Walking a Nanobody Across a gpW Family Head-Tail Joining Protein

The target is a gpW family head-tail joining protein from Rhodopseudomonas.

Target sequence: MANLIVINGVSVDLDEPCAVVAALKRAEMEITLGGGVIAARFEDHEVSWTAANLSRLQDMIADYERKCAAAQGLRTRYAKRLRFVR

Starting nanobody, numbered sequentially along the chain: QVQLVESGGGLVQAGGSLRLSCAASRSISGLTLMGWYRQAPGKQRELVADIYNNGNTYYADSVKGRFTIARDNAKNTAYLQMNSLKPEDTAVYYCNALDQRSRYEFLWGQGTQVTVSS

Here is the predicted structure of the unmutated complex.
């Protein structure tokens, strides 16, 4: 089965971390612009974000940004440069 | 930095149609999300429609069935087809995009005015 998350009515595959980042950052913008509640539906549970717990959404964004970078090879290339320079 | 340029706005009678275009200034395959927001005078900017690079779309309830978003990755352009327009759709429409190469910061266009007369 696909490992899907539905964020504010948009279905994204959790195995596509760059798409997950995009959906999460859109949710962050919606809360920032207009407040209210944004829900994400996982296969087995639901998470809600508001201005009051926006930091939890931001933590999740940071996690998926790392996963997206790993999938794109970006962190590996940067880490090689740092080792070479030392 | 990628720049976004909207076009296609204007004045239209209720029930009419308009097609908005949002062109990116450079050929970038990394625009993970493109979309349209709108802002009427005195109101908050609101999300109208989004399209991801995988083809998934979102529509606000107020525009479902009337608006269609599409993107042409070869031309780095997103389109918003607006049918059955209502006076309530009157707003400045802003294109935005999320470029994964710019650390996932949103990019905004300058806006294009859409005015729907009754």
């Amino acid at each position: 089965m696909a490992n899907l998350i539905v964020i504010n009515g948009v279905s994204v595959d959790l195995d596509e971390p760059c798409a997950v980042v995009a959906a999460l950052k859109r949710a962050e913008m919606e809360i920032t612009l207009g407040g209210g509640v944004i829900a994400a539906r996982f296969e087995d549970h639901e998470v809600s974000w508001t201005a009051a717990n926006l930091s939890r959404l931001q933590d999740m964004i940071a996690d998926y940004e790392r996963k997206c970078a790993a999938a794109q090879g970006l962190r590996t290339r940067y880490a090689k440069r740092l080792r070479f320079v030392r | 930095q990628v720049q976004l340029v909207e076009s296609g706005g204007g004045l239209v009678q209720a029930g009419g149609s308009l097609r908005l275009s949002c062109a990116a200034s450079r050929s970038i395959s990394g625009l993970t999300l493109m979309g349209w927001y709108r802002q009427a005078p005195g109101k908050q900017r609101e999300l109208v429609a989004d399209i991801y690079n995988n083809g998934n779309t979102y529509y606000a309830d107020s525009v479902k069935g009337r608006f269609t978003i599409a993107r042409d990755n070869a031309k780095n352009t997103a389109y918003l087809q607006m049918n059955s327009l209502k006076p309530e759709d009157t707003a400045v429409y802003y294109c935005n995009a999320l470029d994964q190469r710019s650390r996932y910061e949103f990019l905004w266009g300058q806006g294009t005015q859409v005015t729907v007369s009754s």

Every structure and every verdict on binding below was computed by structure prediction; none was measured in the laboratory.

1. The first step made three replacements in the nanobody: Leu33→Val in CDR1, Asn56→Gln in CDR2 and Phe106→Trp in CDR3 (the CDRs are its three binding loops). Together, Leu33→Val/Asn56→Gln/Phe106→Trp was predicted to bind more tightly than the starting design, and it became the baseline. Leu33 had rested against the target's Arg26, whereas Val33 lay against Ala22 on the same helix. Gln56 kept the side-chain hydrogen bond that Asn56 had made to the backbone of the target's Ser11, and added contact with Val10 and Ser11. Trp106 held on to Phe106's neighbors, Lys25 and Met29, and also reached Arg26. A likely contribution is the larger aromatic surface of Trp, although the three changes were not separated.

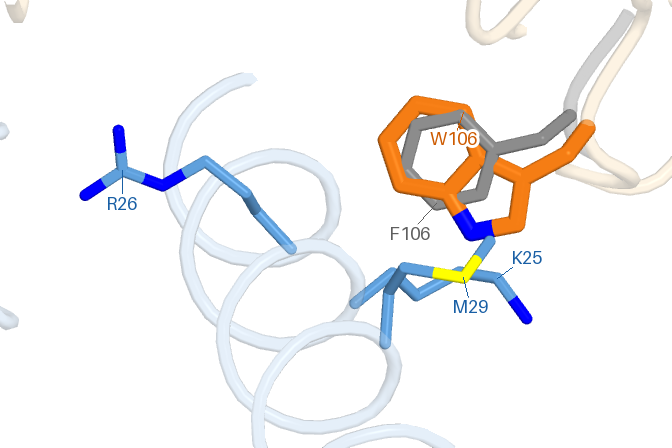
Close-up of Phe106→Trp, with the old side chain in gray, the new one in orange and the target's Lys25, Arg26 and Met29 in blue. These views use one predicted model apiece and draw its polar contacts as dashes; the discussion ignores those that don't recur across predictions.

2. The next replacements were Tyr58→Trp in CDR2 and Tyr104→Phe in CDR3. The pair was superior to the baseline by the score and was carried forward. Tyr58 had lain against the target's Val10 and Arg26. Trp58 kept Val10, gave up Arg26, and formed a hydrogen bond to the backbone of Asn8 in a loop. Tyr104 had touched Lys25, Glu65 and Cys68, while its own backbone was hydrogen-bonded to Lys25. Phe104 lost that bond and Glu65, but gained Val21. Phe lacks Tyr's hydroxyl, so it may be more at ease beside a greasy residue such as Val21; how much each replacement contributed is unknown.

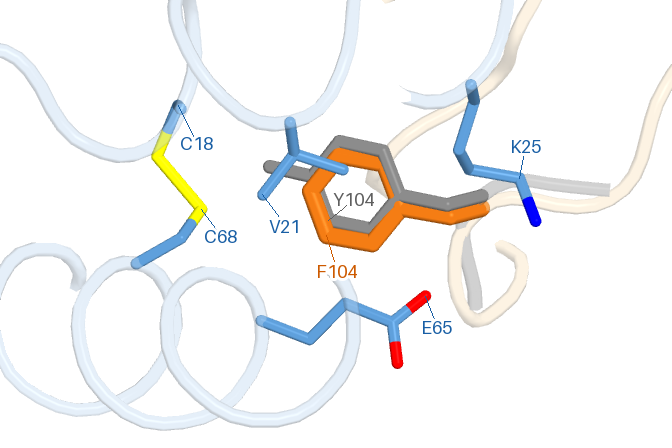
Close-up of Tyr104→Phe beside the target's Cys18, Val21, Lys25, Glu65 and Cys68.

3. This step combined Gly35→Asp, at the end of CDR1, with Asp50→Glu, at the start of CDR2. The double variant was predicted to bind far more weakly, so the baseline stood. Before the change, Gly35 only grazed the target's Arg26, while Asp50 lay against that same residue and formed a salt bridge with it. The variant gave no reliable placement on the target, so its new contacts cannot be read. Glu keeps the negative charge of Asp but is longer, and Asp35 puts a charged side chain where there had been none. Either could have upset the fit around Arg26.

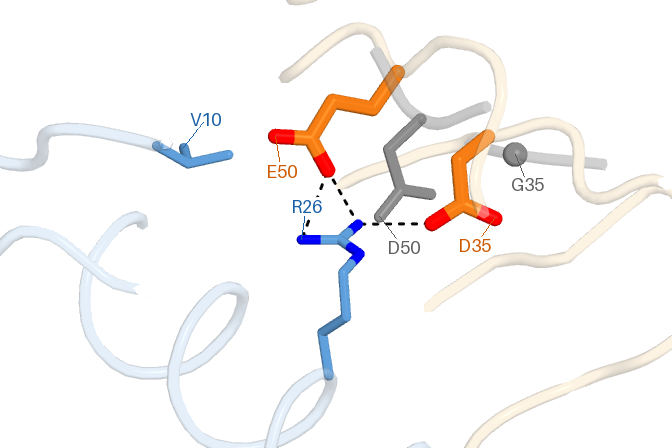
Close-up of Asp50→Glu and Gly35→Asp near the target's Val10 and Arg26.

4. Here the replacements were Thr32→Ile in CDR1 and Leu98→Asp in CDR3. The combination was predicted to be severely damaging and was dropped. In the baseline, Thr32 made only slight contact with the target's Cys18 and Ala22, while Leu98 sat firmly against Ala22 and Lys25. No dependable complex was modelled for the variant. Asp98 could in principle attract Lys25, but it also sets a charge against nonpolar Ala22, which may have cost more.

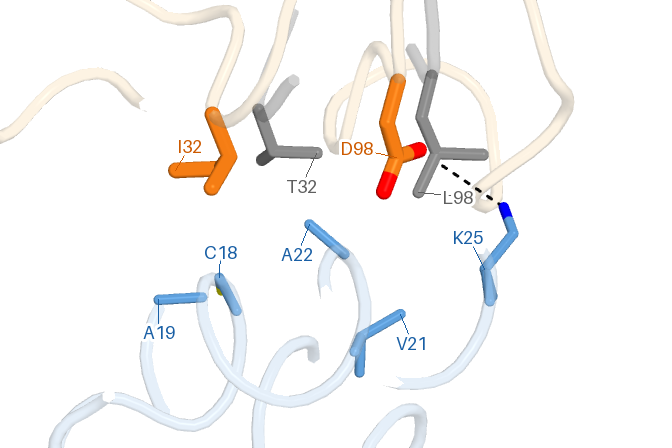
Close-up of Leu98→Asp and Thr32→Ile around the target's Cys18, Ala19, Val21, Ala22 and Lys25.

5. Thr32→Ile and Leu98→Asp were then tried again, now joined by Val33→Ile in CDR1. The triple variant was predicted to impair binding badly, and the baseline was kept. Val33 had rested against the target's Ala22, next to the light contacts of Thr32 and the firmer ones of Leu98. Once more the modelled complex was too uncertain to show what replaced them. Adding a larger nonpolar residue at 33 did not rescue the pairing, which fits the suspicion that a charge at 98 is unwelcome but does not prove it.

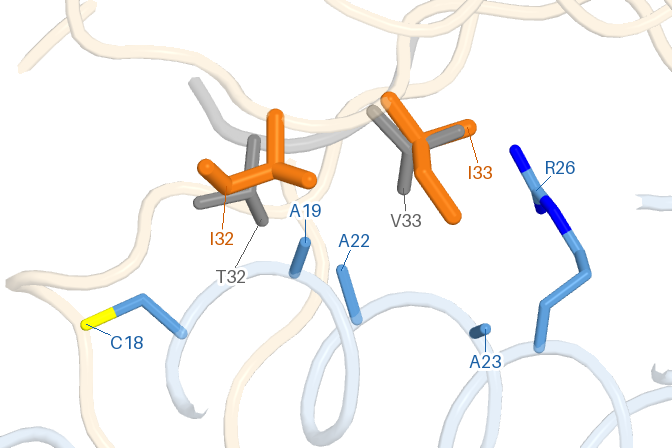
Close-up of Thr32→Ile and Val33→Ile near the target's Cys18, Ala19, Ala22, Ala23 and Arg26.

6. Three positions changed in this step: Met34→Val in CDR1, Asp50→Gly in CDR2 and Trp106→Val in CDR3. By the score, the variant was far inferior to the baseline, which stayed in place. Met34 had made only passing contact with the target's Arg26. Asp50 had its salt bridge to Arg26, and Trp106 covered Lys25, Arg26 and Met29. The variant could not be placed with confidence. Gly50 has no charge with which to pair Arg26, and Val106 offers much less surface than Trp, so two substantial contacts were probably lost together.

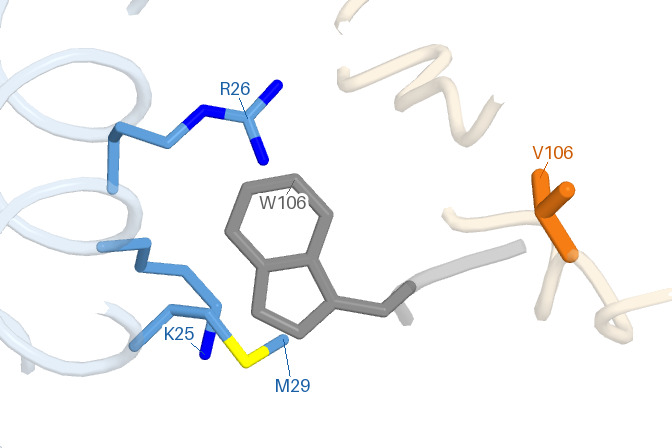
Close-up of Trp106→Val by the target's Lys25, Arg26 and Met29, with the variant laid onto the earlier design's pose.

7. All three replacements now fell in CDR2: Asp50→Tyr, Tyr52→Ile and Gln56→Tyr. The result was predicted to weaken binding greatly, and the baseline was unchanged. Asp50 had been salt-bridged to the target's Arg26, Tyr52 had lain against Val10, Ala22 and Ala23, and Gln56 had bonded to the backbone of Ser11. No trustworthy arrangement emerged for the new side chains. Tyr50 cannot supply the negative charge that Asp50 offered Arg26, a plausible part of the loss, though all three changes share the blame.

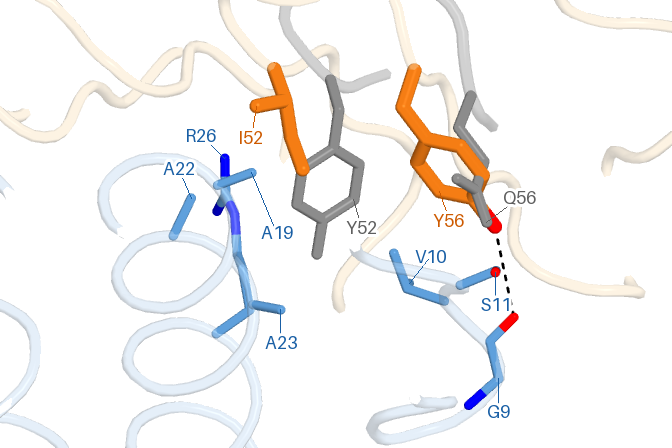
Close-up of Tyr52→Ile and Gln56→Tyr among the target's Gly9, Val10, Ser11, Ala19, Ala22, Ala23 and Arg26.

8. Thr32→Ile and Val33→Ile returned in CDR1, this time with Arg103→Gly in CDR3. The trio was predicted to improve binding and became the new baseline. Ile32 settled against the target's Ala22, which Thr32 had only brushed, and Ile33 touched both Ala22 and Arg26. Arg103 had no steady partner, and Gly103 merely skimmed Glu65. There were costs too: Tyr37 lost a hydrogen bond to Arg26, Leu47 lost its contact with Arg26, and Tyr52 exchanged Ala22 for Arg26. The extra nonpolar surface of the two Ile residues probably suited Ala22. Since both had also been present in step 5, suspicion for that failure shifts toward Leu98→Asp.

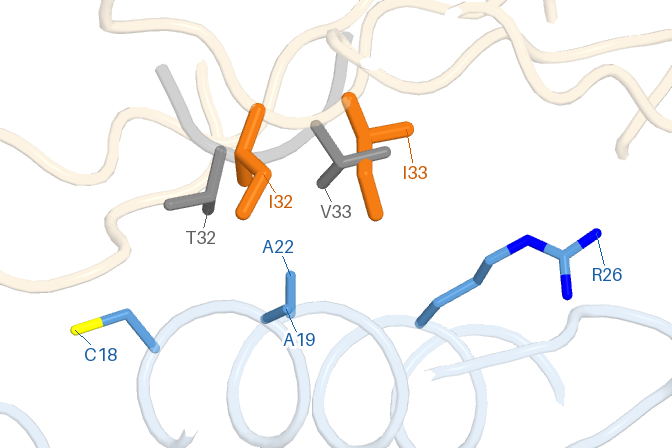
Close-up of Thr32→Ile and Val33→Ile near the target's Cys18, Ala19, Ala22 and Arg26.

9. The replacements here were Ile32→Leu in CDR1, Gln56→Asp in CDR2 and Leu98→Met in CDR3. Against the new baseline, this variant was predicted to bind far more weakly, and it was set aside. Ile32 had been resting on the target's Ala22, Gln56 had touched Val10 while bonding to the backbone of Ser11, and Leu98 had covered Ala22 and Lys25. The prediction settled on no clear pose. Leu and Met are both nonpolar, so the charge introduced by Asp56 is the sharpest chemical change, but the contacts do not establish it as the cause.

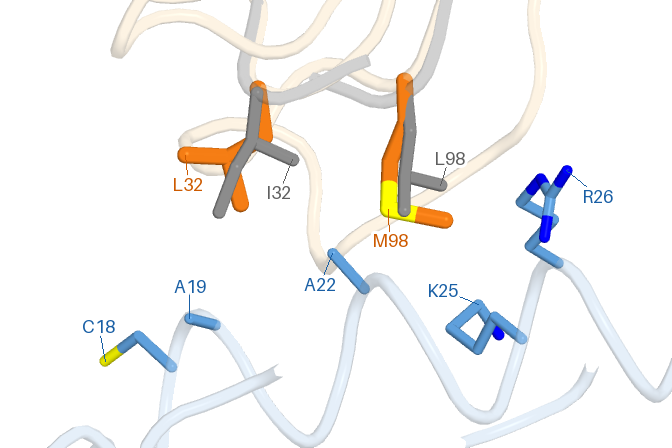
Close-up of Leu98→Met and Ile32→Leu around the target's Cys18, Ala19, Ala22, Lys25 and Arg26.

10. Ile32→Leu appeared again, now with Gln56→Asn and Trp58→Phe, both in CDR2. The variant was predicted to bind more weakly, leaving the baseline as it was. Leu32 moved from the target's Ala22 to Val21. Asn56 only skimmed Ser11, without the hydrogen bond to its backbone, and Phe58 lay against Val10, where Trp58 had made several light contacts. Tyr52 regained Ala22 but lost Arg26. The missing polar bond at 56 may have mattered. Asn had made it in the starting design, however, so side-chain length alone does not explain its absence.

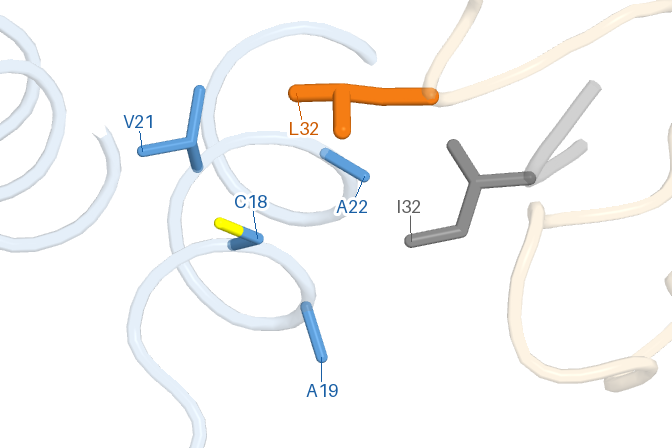
Close-up of Ile32→Leu beside the target's Cys18, Ala19, Val21 and Ala22.

11. This step paired Asp50→Gly in CDR2 with Trp106→Arg in CDR3. It was predicted to be highly damaging, and the baseline held. Asp50 had provided the salt bridge to the target's Arg26, and Trp106 had spread over Lys25, Arg26 and Met29. The model gave no firm position for the variant. Both replacements push the charge balance the same way: one removes a negative charge facing Arg26, and the other adds a positive charge near Lys25 and Arg26, where repulsion would be expected.

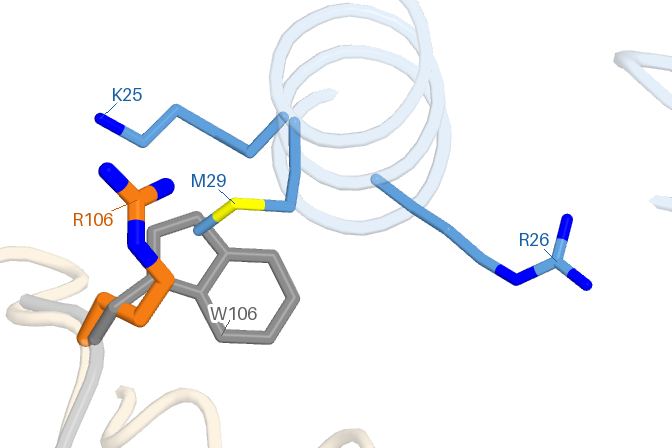
Close-up of Trp106→Arg by the target's Lys25, Arg26 and Met29, with the variant laid onto the earlier design's pose.

12. Next came Ile33→Phe in CDR1 and Gly103→His in CDR3. The pair was inferior by the score and was not kept. Phe33 stayed against the target's Arg26 but lost Ala22, while His103 lost even the faint touch that Gly103 had made on Glu65. Elsewhere, Ile32 and Gln100 gained contact with Cys18, and Trp58 with Arg26. With contacts both won and lost, the picture does not clearly explain the result; the bulk of Phe beside small Ala22 is one possibility.

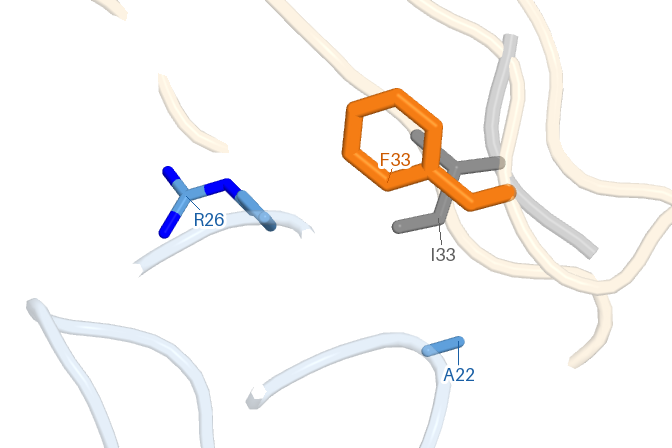
Close-up of Ile33→Phe near the target's Ala22 and Arg26.

13. The replacements in this step were Tyr52→Trp in CDR2 and Leu98→Ile in CDR3. Together they were predicted to be advantageous, and the variant became the baseline. Tyr52 had touched the target's Val10 and Arg26. Trp52 kept Val10, left Arg26, and took in Val12 on the strand along with Ala22 and Ala23 on the helix. Ile98 preserved Leu98's contacts with Ala22 and Lys25. The broad aromatic surface of Trp seems well suited to this nonpolar patch, although Leu98→Ile was not tested separately.

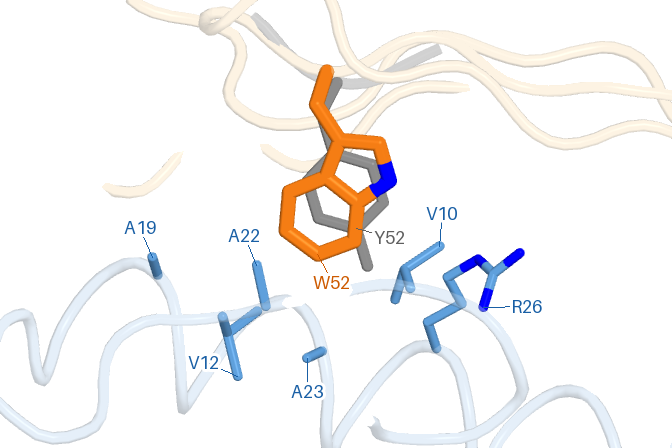
Close-up of Tyr52→Trp among the target's Val10, Val12, Ala19, Ala22, Ala23 and Arg26.

14. Ile33→Leu in CDR1, Asp50→Gln in CDR2 and Ile98→Val in CDR3 were introduced together. Binding was predicted to be much weaker, so the baseline remained. Leu33 kept the target's Ala22 but not Arg26, and Val98 kept Lys25 but not Ala22. Gln50 still met Arg26, through a hydrogen bond and direct contact. What it could not offer was a negative charge, and losing the salt bridge is a reasonable suspect, with the two trimmed nonpolar contacts possibly adding to the harm.

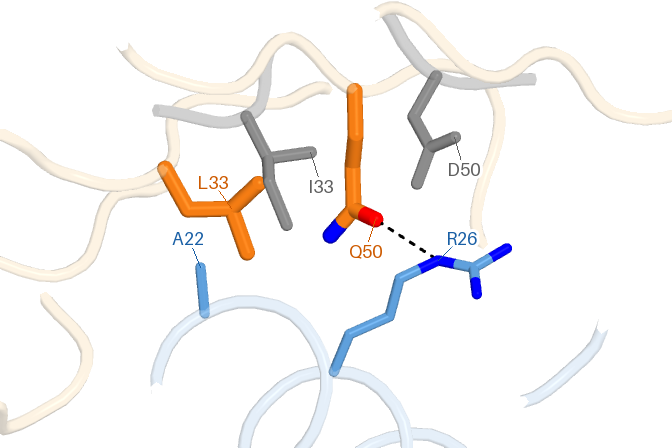
Close-up of Ile33→Leu and Asp50→Gln near the target's Ala22 and Arg26.

15. This step reversed an earlier change with Trp52→Tyr in CDR2, and added Gln100→Ser and Trp106→Gln in CDR3. The variant was predicted to weaken binding, and the baseline was retained. Tyr52 kept the target's Val10 and Ala23 but lost Val12 and Ala22. Ser100 gave up Cys18 for a faint touch on Gln72, and Gln106 kept only Met29 of Trp106's three partners. Tyr37 gained a hydrogen bond to Arg26, evidently without making up the difference. Less aromatic surface at 52 and 106 is the likeliest common thread.

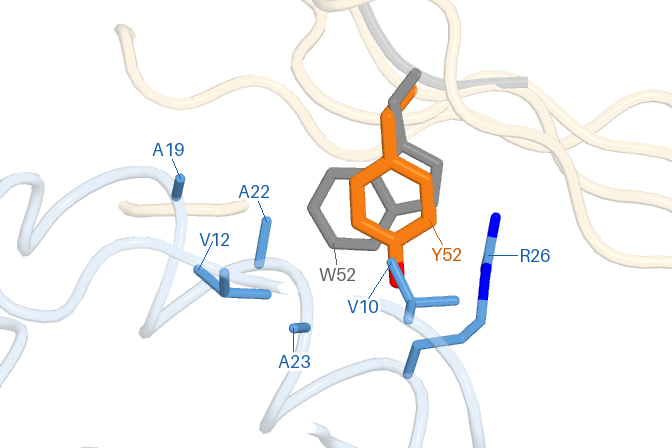
Close-up of Trp52→Tyr among the target's Val10, Val12, Ala19, Ala22, Ala23 and Arg26.

16. Finally, Gly30→Ser in CDR1 was combined with Trp52→Tyr in CDR2 and Trp106→Phe in CDR3. The combination was predicted to impair binding, and the baseline was not replaced. Neither Gly30 nor Ser30 had a steady partner on the target. Tyr52 again lost Val12 and Ala22, and Phe106 kept Lys25 and Met29 but lost Arg26. Tyr37 gained Arg26 while losing Met29. Both aromatic replacements are smaller than Trp, which fits the reduced contact, but their separate effects remain unknown.

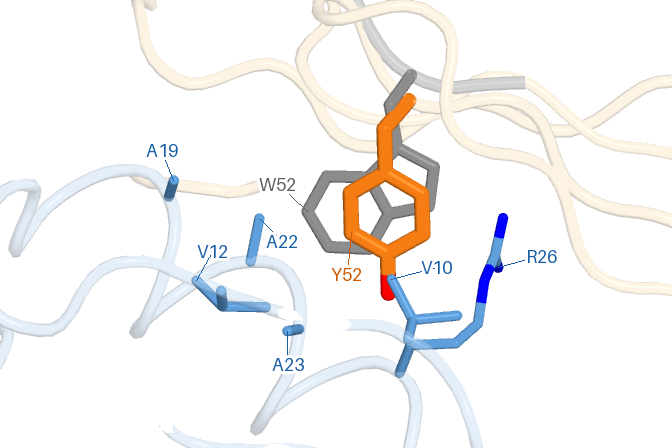
Close-up of Trp52→Tyr beside the target's Val10, Val12, Ala19, Ala22, Ala23 and Arg26.

The best design overall was therefore the one reached in step 13. It was predicted to bind far more tightly than the starting nanobody, with moderate confidence in its modelled interface.

Final nanobody sequence: QVQLVESGGGLVQAGGSLRLSCAASRSISGLIIMGWYRQAPGKQRELVADIWNNGQTWYADSVKGRFTIARDNAKNTAYLQMNSLKPEDTAVYYCNAIDQRSGFEWLWGQGTQVTVSS

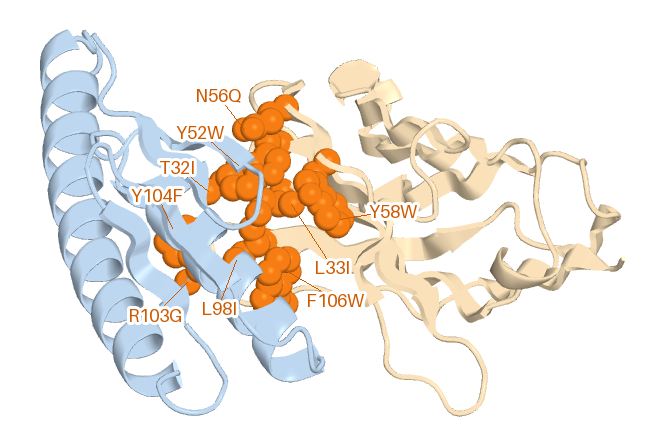
The whole final complex, with the target in pale blue, the nanobody in pale orange and the side chains that differ from the start as orange spheres.

What this target wants from a binder

The predictions favor a negative charge facing the target's Arg26, with broad nonpolar and aromatic contacts around it. Asp50 supplies the charge. Glu, Gly, Tyr and Gln there all belonged to strongly weakened variants, though never alone, so keeping Asp is the safer course.

At 52 and 106, the predictions favor Trp. Trp52 covers Val10, Val12, Ala22 and Ala23, and Trp106 spans Lys25, Arg26 and Met29. Smaller or nonaromatic side chains at either place appeared only in weaker combinations, and Arg106 would also add positive charge beside Lys25 and Arg26.

Near Ala22, modest nonpolar side chains are favored: Ile at 32, 33 and 98. Leu also served at 98, but Asp there is best avoided. Phe104 suits the pocket formed by Cys18, Val21, Lys25 and Cys68. Gln56 offers a polar bond to the backbone of Ser11 plus contact with Val10, and Trp58 rests near Gly9 and Val10; the alternatives tried after these two were in place all came in weaker combinations. Gly35 is better left without a charged side chain, while the value of Gly103 remains unclear because it makes so little contact.

Most of these replacements were tested in groups, so the lessons for single positions are inferences, and whether the final design truly binds is unknown.